Engineer: A loop histidine, flanked by proline and serine, marks this site on an NlpC/P60 domain-containing protein from the Parcubacteria group.

The target is: MAQTVEIQLFPSYIATIKNSIGSNMFRNLYAKVDGVETDILRDGDRSCALFVSAILHQFKLLQEPHSTVAGLVRDMERSGWEKIKSPKEGAVLVWVEEEQASGERHPHAGFSVGGEEAISNSWQQKQPVVHHETYGEENGEPVRKIETIYWHPKLNG

The starting minibinder, 63 residues long, is: NLYKDLNLDEAFAFAKKYGKENYGLDDIAIHKIMLVAEYLLDQGRPVTKKLLKKMVKDYYKQQ

This is the structural model for those sequences.
Amino acid sequence: MAQTVEIQLFPSYIATIKNSIGSNMFRNLYAKVDGVETDILRDGDRSCALFVSAILHQFKLLQEPHSTVAGLVRDMERSGWEKIKSPKEGAVLVWVEEEQASGERHPHAGFSVGGEEAISNSWQQKQPVVHHETYGEENGEPVRKIETIYWHPKLNG
Amino acid sequence: NLYKDLNLDEAFAFAKKYGKENYGLDDIAIHKIMLVAEYLLDQGRPVTKKLLKKMVKDYYKQQ
Repeated sequence: MAQTVEIQLFPSYIATIKNSIGSNMFRNLYAKVDGVETDILRDGDRSCALFVSAILHQFKLLQEPHSTVAGLVRDMERSGWEKIKSPKEGAVLVWVEEEQASGERHPHAGFSVGGEEAISNSWQQKQPVVHHETYGEENGEPVRKIETIYWHPKLNG
Repeated sequence: NLYKDLNLDEAFAFAKKYGKENYGLDDIAIHKIMLVAEYLLDQGRPVTKKLLKKMVKDYYKQQ
């Protein structure tokens, strides 16, 4: 009888997300900008979209890695990702834009891991970290609101 | 118009059409070029057909 090997998408995907905590893999991406070699992730300051898209790309859940949340979202929506109403383990979260310490405004993206927790790249620690999915609450309100939640039907099995 | 500011969708469509028609570039090449264009738009810098033509040409020369 022929033996079979079938990669299990969901548990492998979740394991990859969780094992990314503390990784330096997503700090840098070098491109030529105006003919000058430039780290367009600014040594981990702007790594959230690459972090998410690199993992999605590994599992063929979008077409290419992206250095921006806008590019990530565009590719996800063209690759079968759908909006859902509530976070769940493995969903992609897109948070509202906030002004960074540098004075720049950035949208932000990461993964839900269930239990009101998320994993996303921290500009302060330069690596993926686990945190509360709204960064906590103040006066009964999220500190940082989740704007959009994406799910891919392939993750259902 | 070579100097009109493009949004991300317009920039992608132009780079794909121009890169394929003039240099035979595939979708992978176009996405690599657009990583830089995404960065420029995120920085608030204008992205035009003129700029995209240069970016496509520069990519091709490095092959």

How do they meet?

Analyst: Binder helix 2 lies against the target loop carrying that histidine, H66, while helix 1 reaches target R74 and R78. All structures and binding effects here are computed, not measured.

Engineer: The starting design is our reference. What does the first step, E38F+R45K, do?

Analyst: Predicted affinity falls sharply. Binder E38, on helix 2, hydrogen-bonds to target H66 and T68, and loop residue R45 pairs with target D34. The variant has no reliable pose. Phenylalanine cannot make glutamate's hydrogen bonds, a plausible cause.

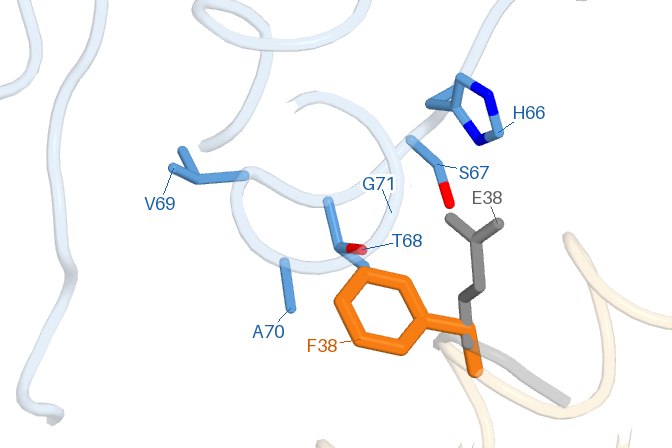
E38F overlaid on the reference pose, with the old side chain gray, the new one orange, and target residues including H66 and T68 blue. Throughout, dashed lines are the polar contacts of just the one model drawn; the text goes by what most predictions agree on, which may be fewer bonds.

Engineer: And D9E+L40I?

Analyst: Predicted affinity falls. D9 on helix 1 forms salt bridges with target R74 and R78, while L40 on helix 2 grazes target V33. Both changes preserve chemistry, so shape may matter, but the new pose is too uncertain to tell.

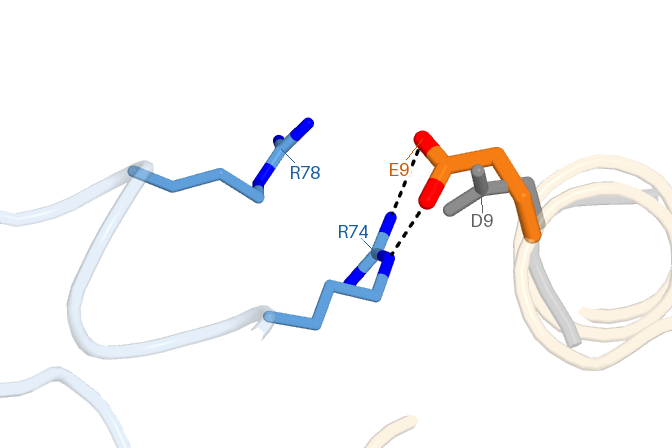
D9E beside target R74 and R78.

Engineer: What about R45K+V56I?

Analyst: Predicted affinity rises, and this becomes the reference. K45 only brushes target V33 here, in place of arginine's salt bridge, and position 56 on helix 3 has no steady contact either way. Elsewhere, binder L35 gains packing against target L29 and L50, and binder F12 moves from target R74 to E64. Binder Y39 loses target V33, and binder D42 loses target R46. The shifted fit may explain the gain, but neither change can be credited alone.

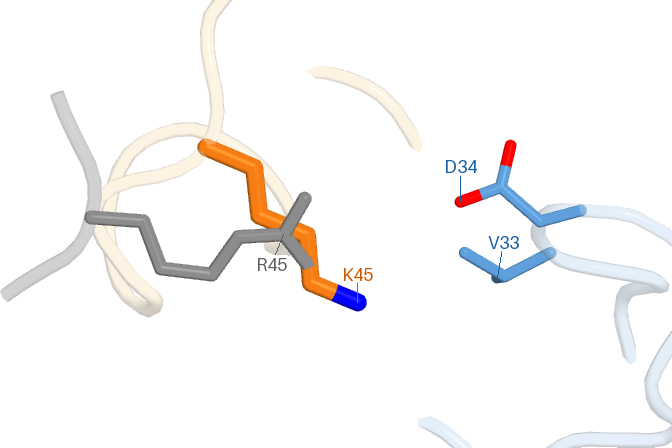
R45K beside target V33 and D34.

Engineer: How does E38N+L40N fare?

Analyst: There is a steep fall in predicted affinity, with no dependable pose. Asparagine is shorter than glutamate and uncharged, so it may miss target H66 and T68. At position 40, it puts a polar group where leucine meets target V33.

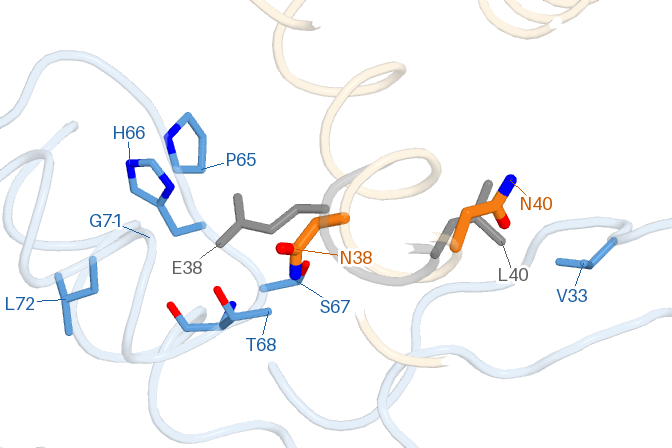
E38N+L40N overlaid on the reference pose, near target V33, H66 and T68.

Engineer: And A15I+H31R?

Analyst: Predicted affinity rises sharply, and both changes join the reference. On helix 2, H31 rests against target H57, E64 and P65; arginine adds a hydrogen bond to H57 and a salt bridge to E64. Position 15 on helix 1 has no steady contact before or after. Binder K16 also gains a salt bridge to target E64, while binder M34 and F12 settle against E64 and H66 respectively. Better charge pairing may help, as may isoleucine altering the binder's internal packing.

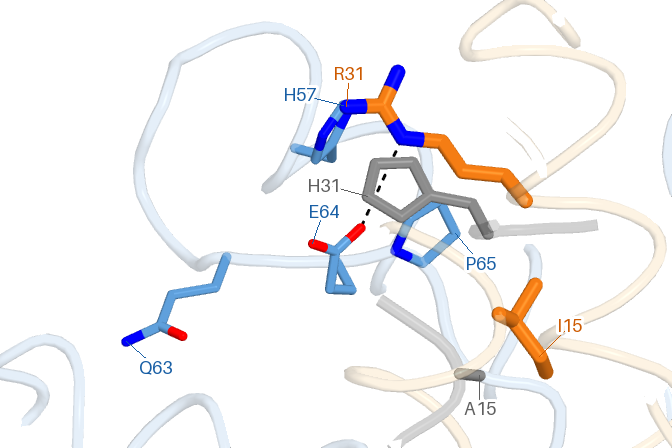
A15I+H31R with target H57, E64 and P65.

Engineer: What does L40E+Q43H do?

Analyst: Predicted affinity falls a long way. On helix 2, H43 turns a faint contact with target R42 into a hydrogen bond. However, E40 hardly reaches target V33, and binder K45 loses its packing there. A charge probably suits that valine less than leucine does.

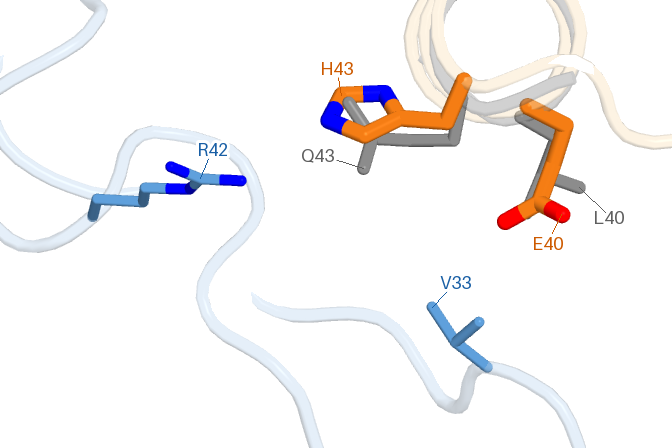
L40E+Q43H beside target V33 and R42.

Engineer: What about L8I+I30A?

Analyst: It brings a fall in predicted affinity. L8 on helix 1 skims target G71 and R74, and isoleucine skims only R74. Position 30 on helix 2 has no steady contact either way. Binder K45 loses the salt bridge it makes to target D34 in this reference, suggesting an indirect effect.

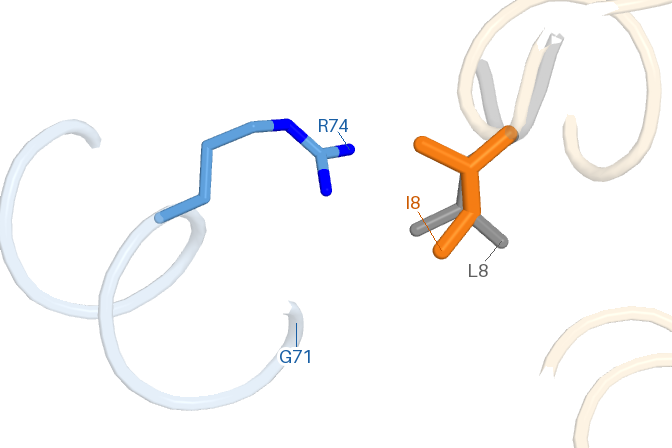
L8I beside target G71 and R74.

Engineer: And L8Y+Q43E?

Analyst: Predicted affinity falls. Both positions go from marginal to firmer contacts: Y8 lies against target R74, and E43 pairs with target R42 and R46. Yet binder F12 loses target E64 and H66, and the K45 salt bridge breaks, which may outweigh those gains.

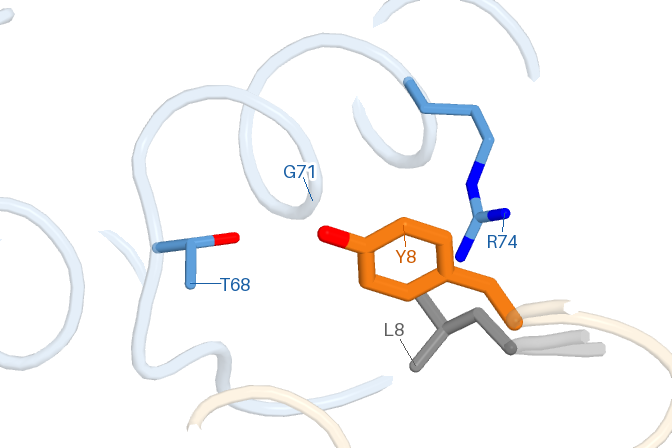
L8Y near target T68, G71 and R74.

Engineer: How does M34Y+L40W fare?

Analyst: The fall in predicted affinity is large. These helix 2 positions normally touch target E64 and V33 respectively. Bulky rings may crowd them, though the variant cannot be placed reliably.

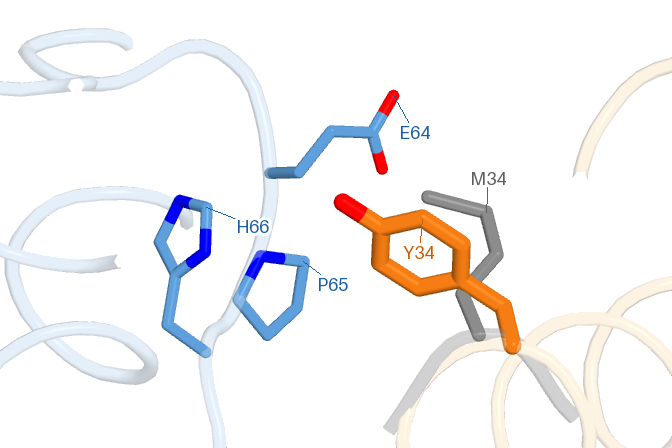
M34Y beside target E64, P65 and H66.

Engineer: What happens with D27E+R31N?

Analyst: Predicted affinity holds about level, and the reference stays. N31 keeps target P65 but gives up H57 and E64. On the same helix, E27 hydrogen-bonds to H57, where the shorter aspartate has no steady contact, and this may compensate.

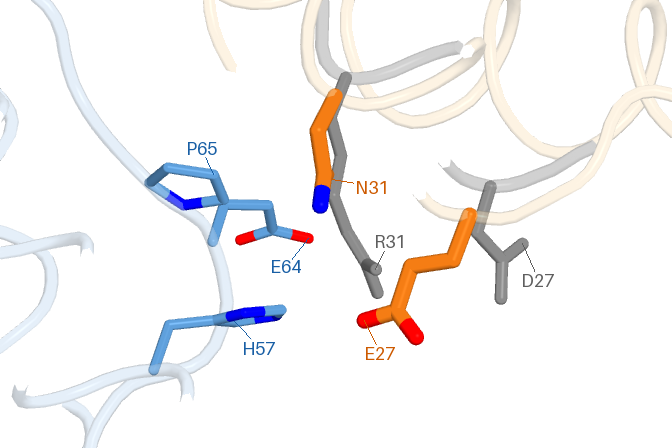
D27E+R31N near target H57, E64 and P65.

Engineer: And K16H+M34Q?

Analyst: Predicted affinity falls steeply. H16 loses lysine's salt bridge to target E64, and Q34 only grazes that residue, where methionine packs against it. Histidine, shorter and mostly neutral, is probably a poor substitute for lysine.

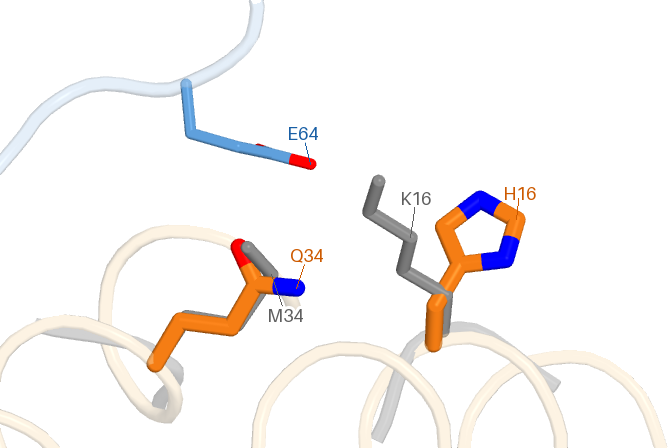
K16H+M34Q around target E64.

Engineer: What about K16R+E38R?

Analyst: This step shows a large fall in predicted affinity and no trustworthy pose. R16 keeps the positive charge, but R38 reverses the charge of a group that hydrogen-bonds to target H66, T68 and the backbone of S67 and T68. That loop likely needs an acceptor, and arginine is a donor.

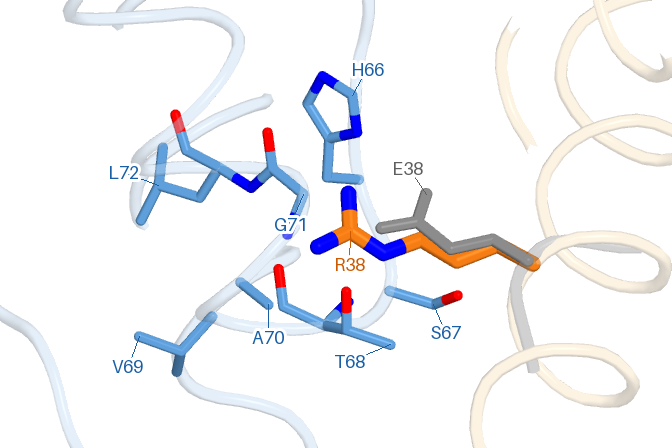
E38R overlaid on the reference pose, near target H66, S67 and T68.

Engineer: How about E38H+L40Y?

Analyst: Predicted affinity falls heavily, and the pose is unresolved. Histidine may fail to reproduce glutamate's bonds to the target loop, and tyrosine may fit target V33 less well than leucine.

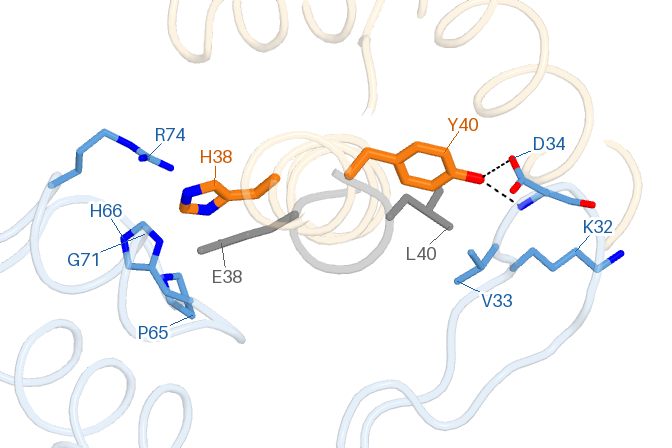
E38H+L40Y with target V33, D34 and H66.

Engineer: And E38Q+Y39K?

Analyst: Predicted affinity falls sharply, with no reliable pose. Glutamine keeps roughly the shape of E38 without its charge. Lysine, meanwhile, removes the helix 2 ring lying against target T38 and I40, so the effect of neutralizing E38 is not isolated.

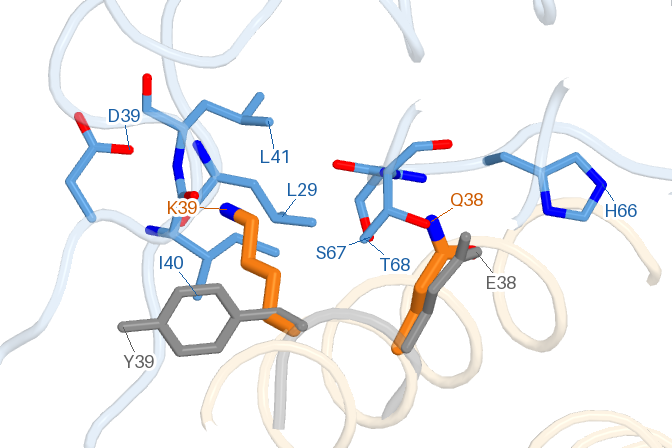
E38Q+Y39K overlaid on the reference pose, near target I40, H66 and T68.

Engineer: What does R31F+M34Q do?

Analyst: It leaves predicted affinity essentially unchanged, and the reference stands. F31 keeps the packing against target H57 and P65 without arginine's polar bonds, and Q34 loosens contact with target E64. Arginine's salt bridge thus looks dispensable. Since M34Q is tolerated here, K16H is the likelier cause of the fall with K16H+M34Q.

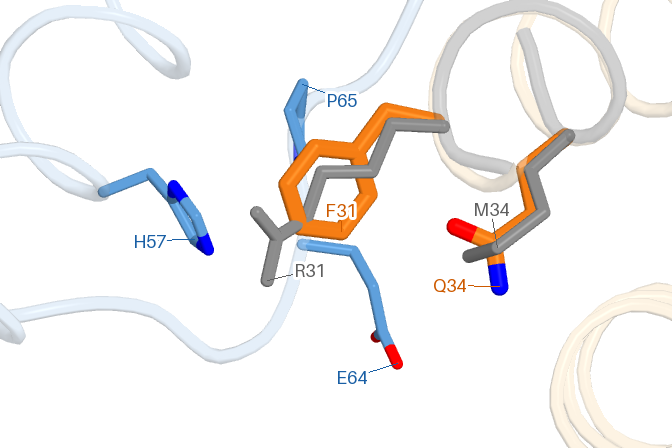
R31F+M34Q near target H57, E64 and P65.

Engineer: And K16R+V36L?

Analyst: Predicted affinity falls a long way. R16 still pairs with target E64. On helix 2, V36 sits against target L29 and A31, but leucine keeps only A31, and binder L40 and K45 lose their packing against target V33. The larger side chain may push this patch apart, although K16R could contribute.

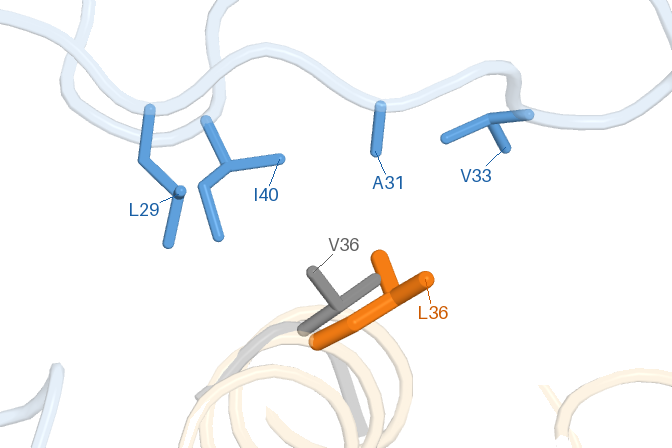
V36L near target L29, A31 and V33.

Engineer: Which design comes out best?

Analyst: The one carrying A15I+H31R+R45K+V56I. Its predicted affinity is far above the start's, and its interface is modelled with moderate confidence.

Its sequence is: NLYKDLNLDEAFAFIKKYGKENYGLDDIAIRKIMLVAEYLLDQGKPVTKKLLKKMIKDYYKQQ

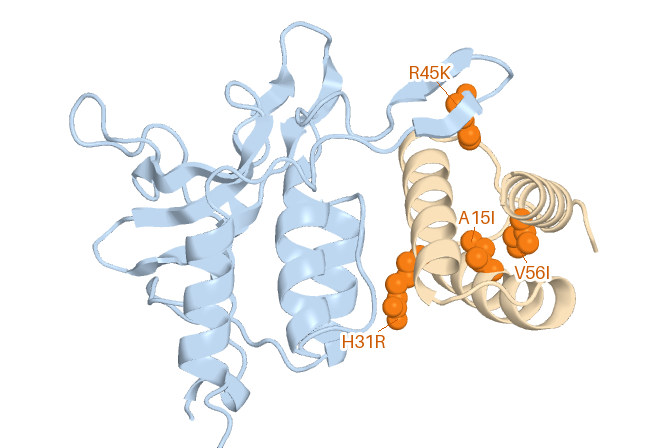
The final complex, with the target pale blue, the binder pale orange and the side chains of A15I+H31R+R45K+V56I as orange spheres.

Engineer: So what does this target want from a binder?

Analyst: The predictions favor glutamate at binder position 38, hydrogen-bonded to the target loop from H66 to T68, with binder L35 packed alongside and bonded through its backbone to S67. They favor hydrophobic binder residues nearby: V36 against target L29 and A31, Y39 against T38 and I40, and L40 against V33. Complementary charges surround these, with binder D9 facing R74 and R78, K16 facing E64, and K45 facing D34. Position 31 is more flexible, with contact to target H57 and P65 retained in each tolerated variant.

They disfavor replacing E38 or L40, enlarging V36, removing the charge at position 16, and gaining edge contacts at the expense of existing packing. Because every step pairs two changes, these preferences at single positions remain inferences.